Designing a nanobody against a Micromonospora DUF952 domain-containing protein

The target was a DUF952 domain-containing protein from Micromonospora: MKLYHFTCSDAARLIERCGHLLPYPQVQLDGRKLVWFTDLEAPNRATLGLTSIRLHCDRMEYRVTVDVDAIRWVQYARQFTGRDRRRALSLNEAPGALPLHWLVLAEPVPVIAVERAR

The starting nanobody, numbered sequentially along its chain, was: QVQLQESGGGLVQAGGSLRLSCAASGSILGIFLMDWDRQAPGKQRELVATIIVYLDTKYADSVKGRFTISRDNAKNTVYLQMNSLKPEDTAVYYCNAFIIDEDRNLRNYWGQGTQVTVSS

Here is the predicted structure of the unmutated complex.
């Protein structure tokens, strides 16, 4: 299915260089390495959970398109217990987030397009 | 902040070997890609070798079989082993890296360069 990843210019340059979305370490998930997607073509920052004031760039600058089968985040998160479960649930609680639209993979993903969003 | 520092350059005779290092320091969560580029006087910068996390290494045709890029994740360091050196390998060698910091910001960084001189 077609899925989308939203990011900023330095990450877009990396993706263009290697042709892939690469898994990022997830500090909230004990360093698990994931690629994140949405099935929404035109989300807003809150819908993606991209509201941290520590971000140095607007991650809505670029839209990356892939065509893959990915795991729904809410399904992937069922594996977590104890502390890891509480951390995973905290990701879902960002104001305005739509976690039902989040998908993940734990491997490099080939990219079909990198486009400036807007 | 993240800093890159190249080392291991110098003067060597043709047929000799050198090992370059590119050490990343600072607030580092991960390193996704490291390049070695080189630039000889009066010439355009040339990509020499690339190491990408999860993916295969890549080399310029002019160095295949002689140069090997490798990494030590514990030290946040990438190496370029240069064997069978030729006078045409004389250049300033630069490392370049895409690094994610602890705030999950991805940025591109360049080192200052290290001189490699291969004499006949």
């Amino acid at each position: 299915m077609k899925l989308y990843h939203f990011t900023c210019s330095d990450a877009a340059r990396l993706i263009e260089r290697c042709g892939h979305l690469l898994p990022y370490p997830q500090v909230q998930l004990d360093g698990r390495k994931l690629v994140w997607f949405t099935d929404l073509e035109a989300p807003n920052r809150a819908t993606l959970g991209l509201t941290s004031i520590r971000l140095h760039c607007d991650r809505m600058e670029y839209r990356v398109t892939v065509d893959v089968d990915a795991i729904r985040w809410v399904q992937y998160a069922r594996q977590f217990t104890g502390r890891d479960r509480r951390r995973a649930l905290s990701l879902n609680e960002a104001p305005g987030a739509l976690p039902l639209h989040w998908l993940v993979l734990a491997e490099p993903v080939p990219v079909i397009a990198v486009e400036r969003a807007r | 902040q993240v800093q890159l520092q190249e080392s291991g350059g110098g003067l060597v005779q043709a047929g000799g070997s050198l090992r370059l290092s590119c050490a990343a320091s600072g607030s580092i969560l991960g390193i996704f890609l490291m390049d070695w580029d080189r630039q000889a006087p009066g010439k355009q910068r040339e990509l020499v070798a690339t190491i990408i996390v999860y993916l295969d290494t890549k080399y310029a045709d002019s160095v295949k079989g002689r140069f090997t890029i490798s990494r030590d994740n514990a030290k946040n360091t990438v190496y370029l082993q240069m064997n069978s050196l030729k006078p045409e390998d004389t250049a300033v060698y630069y490392c370049n890296a895409f690094i994610i910091d602890e705030d999950r910001n991805l940025r591109n960084y360049w080192g200052q360069g290290t001189q490699v001189t291969v004499s006949s």

All the structures and outcomes here came from computational prediction and assessment of the interface, and none was measured.

The first round tried Gly30Asp, in the nanobody's CDR1 loop, and predicted binding stayed about the same. Glycine had no steady contact, whereas aspartate formed a salt bridge with the target's Lys33. Meanwhile, binder Leu33 stopped packing against target Arg17, and binder Tyr54 lost its hydrogen bond to the backbone of target Pro23. The starting design remained the baseline, the best design so far and the one to beat.

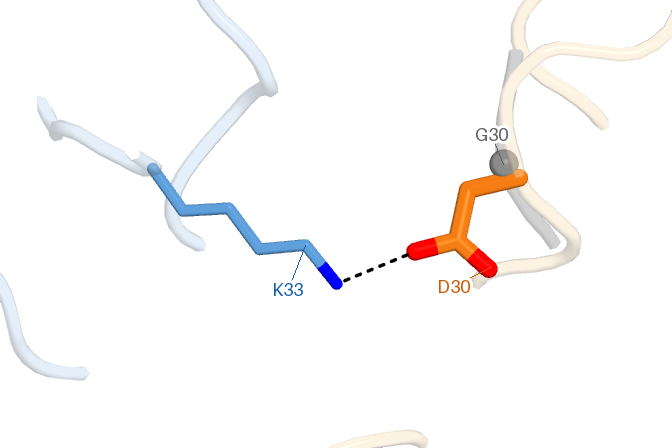
Gly30Asp beside target Lys33, with the old side chain gray, the new one orange and target residues blue. These views use one predicted model apiece and draw its polar contacts as dashes; the description keeps to bonds found in a majority of the models.

Round two paired Phe98Leu/Arg107Tyr, both in CDR3, and was predicted to impair binding severely. Phe98 had rested against Arg13 and Leu14 on a target helix, and Arg107 against His56 in a target loop. The edited nanobody could not be placed confidently, so there were no new contacts to interpret, and neither edit could be blamed alone. Both were dropped.

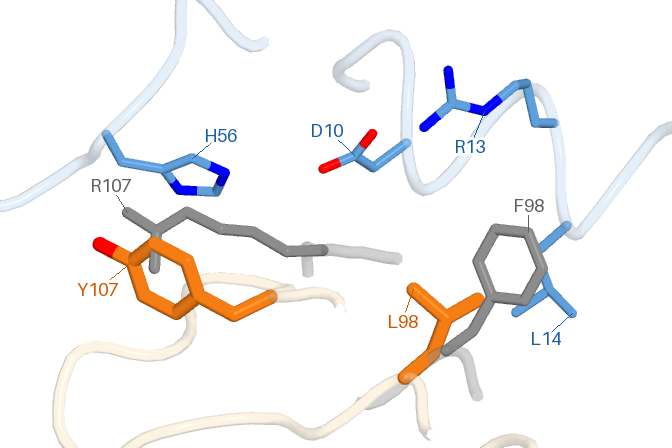
Phe98Leu/Arg107Tyr with target Asp10, Arg13, Leu14 and His56.

Next came Leu106Gln, also in CDR3, for which the prediction was a large loss of binding. Leucine had packed against the target's Ala11 and Leu14, and with glutamine no reliable complex emerged. The two side chains are similar in size, so a plausible inference was that this greasy patch tolerated a polar amide poorly. Leucine stayed.

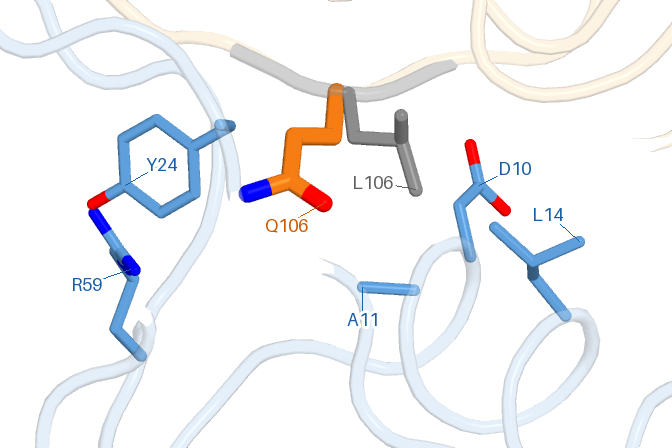
Leu106Gln with target Asp10, Ala11, Leu14, Tyr24 and Arg59.

In round four, Ile28Val/Arg104Gly was predicted to improve binding. Position 28, in CDR1, had no steady contact before or after. Position 104, in CDR3, hydrogen-bonded to target Arg59 through its own backbone, and glycine kept that bond. The gains appeared nearby, where binder Leu106 added packing against target Tyr24 and a backbone hydrogen bond to target His56. Perhaps glycine let the loop settle more closely, though the two edits were never tested separately. Both entered the baseline.

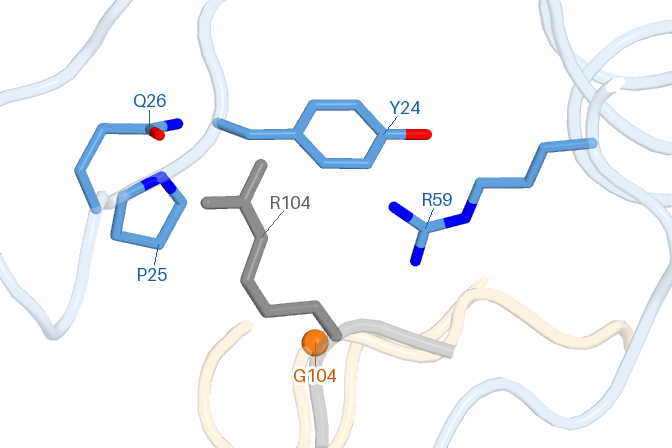
Arg104Gly with target Tyr24, Pro25, Gln26 and Arg59.

Round five repeated Gly30Asp on this new baseline and left predicted binding essentially unchanged. Aspartate again paired with target Lys33, where glycine had made no lasting contact, and this time nothing was lost elsewhere. Exposed charges already interact well with water, which may be why pairing them earned so little. The edit was set aside.

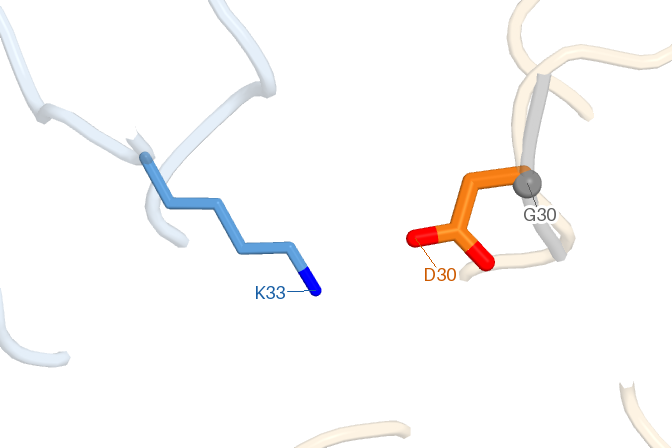
Gly30Asp beside target Lys33.

Leu29Phe, in round six, was predicted to impair binding. Both leucine and phenylalanine lay against the target's Pro25, so the contacts did not explain the difference. The larger ring found no additional partner for this CDR1 position, and leucine was retained.

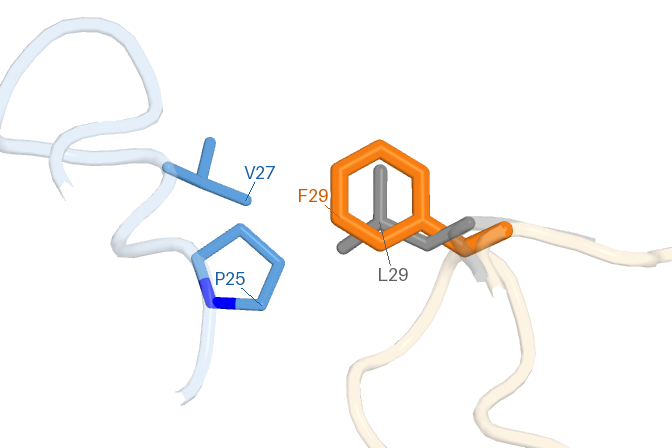
Leu29Phe with target Pro25 and Val27.

The seventh round made the CDR3 edit Asn108His, and predicted binding improved. Asparagine had used its backbone to hydrogen-bond to target Asp10. Histidine preserved that bond and added one to target Arg13, on the same helix. An uncharged histidine ring can accept a hydrogen bond from arginine, so the extra link was a reasonable explanation for the gain. His108 joined the baseline.

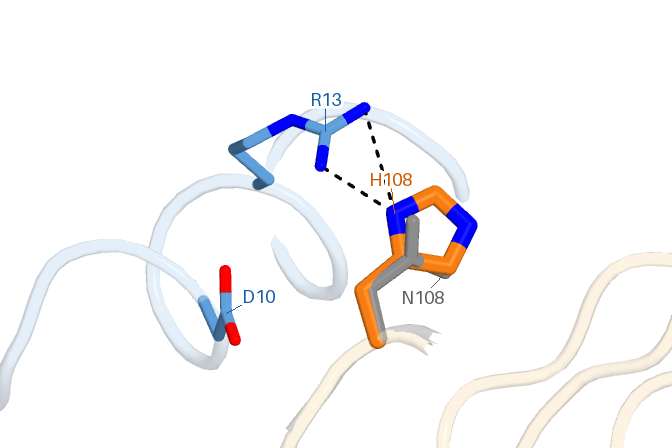
Asn108His with target Asp10 and Arg13.

With Lys58Arg, in CDR2, round eight made no appreciable difference to predicted binding. Lysine had no consistent partner, while arginine reached far enough to hydrogen-bond to the backbone of target Arg17. Elsewhere, binder Phe32 lost touch with target Pro25. The gain and the loss may have offset each other, and the baseline stood.

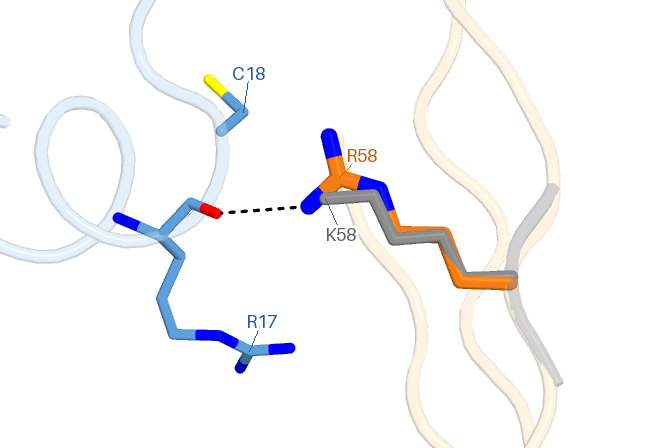
Lys58Arg with target Arg17 and Cys18.

Round nine tested Phe98Asp, which was predicted to impair binding. Phenylalanine had covered target Arg13 and Leu14. Aspartate formed a salt bridge with Arg13 and still touched Leu14, which might sound like a fair exchange. But binder Tyr54 lost its bond to the target's Pro23 backbone, and binder Leu106 lost both its packing on target Tyr24 and its backbone bond to target His56. The broad ring apparently supported the surrounding interface in a way that a small charged group could not, and Phe98 stayed.

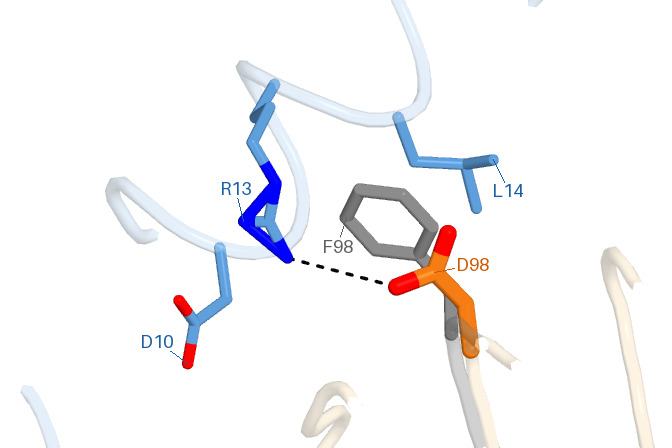
Phe98Asp with target Asp10, Arg13 and Leu14.

In round ten, predicted binding was about level after Glu102Gly. This CDR3 position only grazed target Val27, whichever residue occupied it. Removing a whole charged side chain with so little effect suggested that it had contributed little to the interface. The edit was not carried forward.

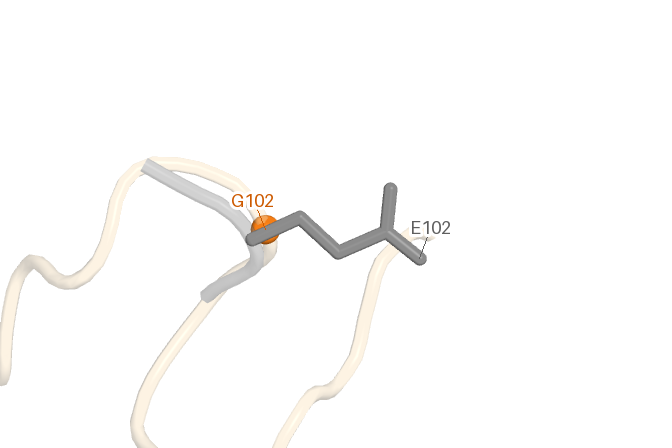
Glu102Gly, with no target residue close enough to be drawn.

For Thr50Glu, the CDR2 edit of round eleven, the prediction was impaired binding. Threonine had only brushed target Arg17 in the baseline. Glutamate made a salt bridge with it, but binder Leu33 no longer packed against that arginine. Since binder Asp35 had been paired with Arg17 from the start, a second acid may have added little while disturbing a useful nonpolar contact. Threonine was kept.

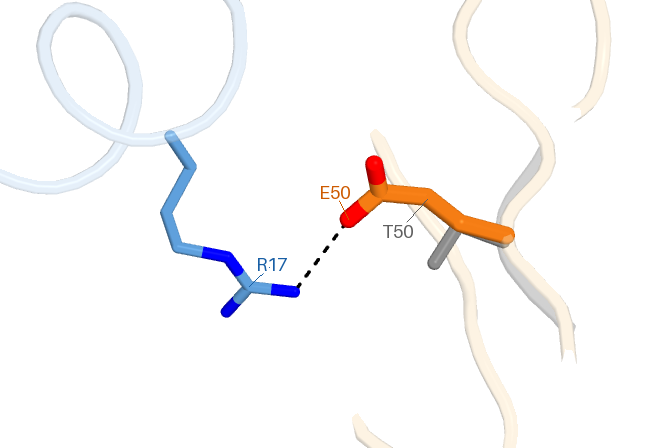
Thr50Glu beside target Arg17.

Round twelve brought Leu106Ser and was predicted to impair binding sharply. By now leucine touched target Asp10, Ala11, Leu14 and Tyr24, and its backbone bonded to target His56. Serine retained only the Tyr24 contact. The losses spread, with binder Phe32 leaving target Pro25 and binder His108 losing its backbone bond to target Asp10. Taken with the glutamine result, this suggested that the site needed both bulk and hydrophobic character. Serine was discarded.

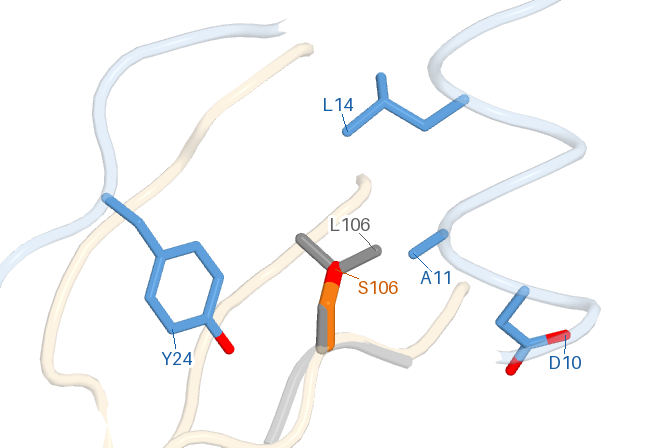
Leu106Ser with target Asp10, Ala11, Leu14 and Tyr24.

A steep fall in predicted binding followed Asp35Tyr/Phe98His in round thirteen. Asp35, in CDR1, had supplied the salt bridge to target Arg17, and Phe98 the packing on target Arg13 and Leu14. Tyrosine removed the negative charge, and histidine offered a smaller, more polar ring. Either could have mattered, but the model gave no trustworthy arrangement to inspect, and the pair was dropped.

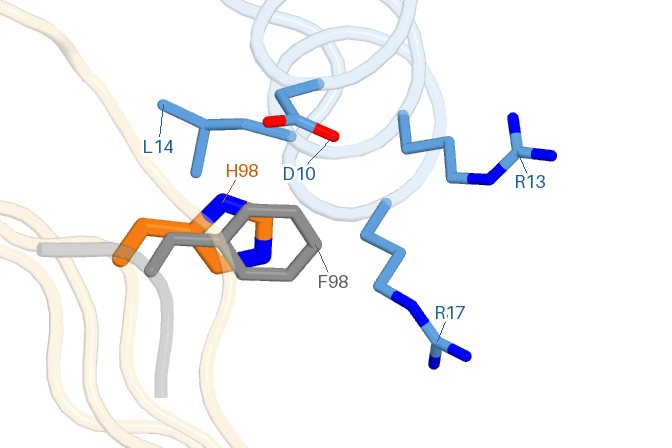
Phe98His with target Asp10, Arg13, Leu14 and Arg17.

Round fourteen combined Leu33Ile/Leu106Glu, and this was predicted to impair binding greatly. Binder Leu33, in CDR1, had packed against target Leu14 and Arg17, while Leu106 had sat between the target's helix and Tyr24. The position of the edited nanobody was too uncertain to assign contacts. A charge at 106 fitted the pattern of poorly tolerated polar replacements, although the branching change at 33 could also have contributed. Both leucines remained.

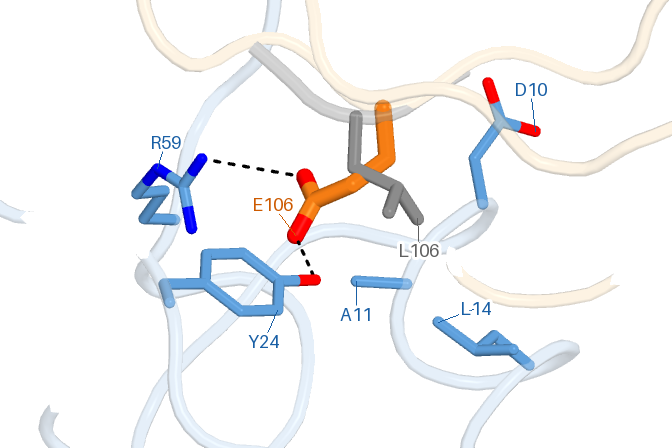
Leu106Glu with target Asp10, Ala11, Leu14, Tyr24 and Arg59.

Asn105Lys, in round fifteen, was also predicted to impair binding. This CDR3 asparagine had hydrogen-bonded to the backbone of target Arg54 and His56, with a further bond to His56. Lysine merely leaned on His56. Binder Asp103 also lost its salt bridge to target Arg54, binder Leu106 its backbone bond to His56, and binder Phe32 its contact with target Pro25. A short amide that both donates and accepts hydrogen bonds seemed to suit this loop better than a long positive side chain, so asparagine stayed.

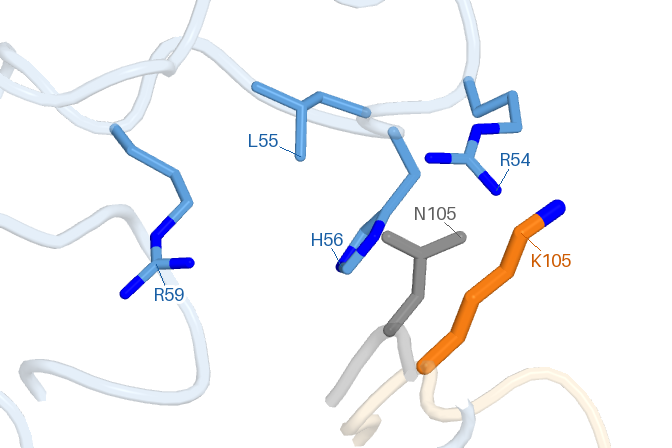
Asn105Lys with target Arg54, Leu55, His56 and Arg59.

Round sixteen introduced Phe32Met, in CDR1, and the edit was predicted to improve binding. Phenylalanine had packed against target Leu14, Leu22, Tyr24 and Pro25. Methionine kept all of these except Pro25, so the gain did not come from new partners. Its flexible, nonpolar chain may have fitted the hydrophobic surface more comfortably than a rigid ring. Met32 was adopted.

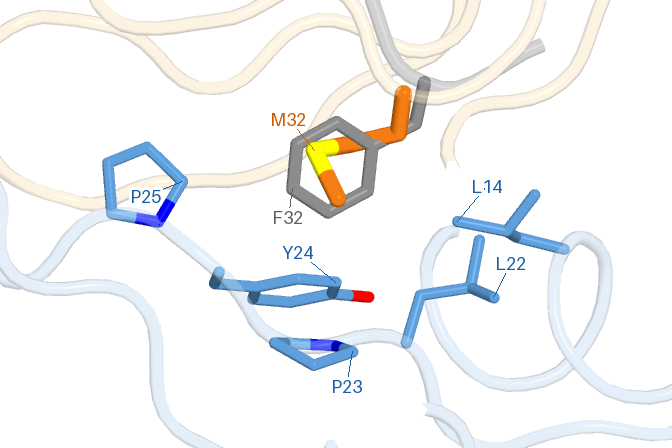
Phe32Met with target Leu14, Leu22, Pro23, Tyr24 and Pro25.

That made the best design overall the one carrying Ile28Val/Phe32Met/Arg104Gly/Asn108His. Its interface was modelled confidently, and it was predicted to bind far better than the starting nanobody.

Its sequence was: QVQLQESGGGLVQAGGSLRLSCAASGSVLGIMLMDWDRQAPGKQRELVATIIVYLDTKYADSVKGRFTISRDNAKNTVYLQMNSLKPEDTAVYYCNAFIIDEDGNLRHYWGQGTQVTVSS

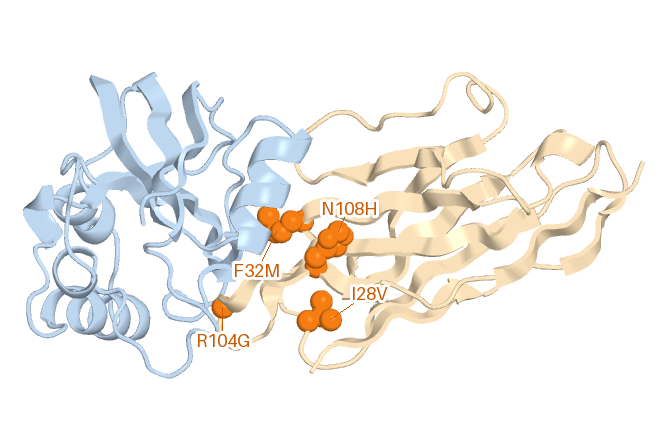
The whole final complex, with the target pale blue, the binder pale orange and the side chains that differ from the start as orange spheres.

So what did this target want from a binder? Above all, the predictions favored nonpolar cover for the target's Ala11, Leu14, Leu22 and Tyr24. On the binder, that meant a bulky hydrophobic leucine at 106, the phenylalanine ring at 98 and a flexible methionine at 32, alongside Leu33. Leucine was preferred to phenylalanine at 29, against target Pro25. Binder Tyr54, Leu55 and Ile100 extended the packing, though they were never varied.

Around that core, the predictions favored well-placed polar groups. The amide of binder Asn105 held the target loop at Arg54 and His56, while the binder's acidic Asp35 and Asp103 paired with target Arg17 and Arg54, respectively. Glycine at 104, introduced with Val28, kept a backbone bond to target Arg59. Histidine was favored at 108, although the final model showed only its backbone bond to target Asp10, without the link to Arg13.

The predictions argued against polar replacements at 106, an acid at 98 and lysine at 105. They also gave no reason to add salt bridges for their own sake: the new one at binder position 30 changed little, and those at 50 and 98 came with lost packing and weaker predicted binding.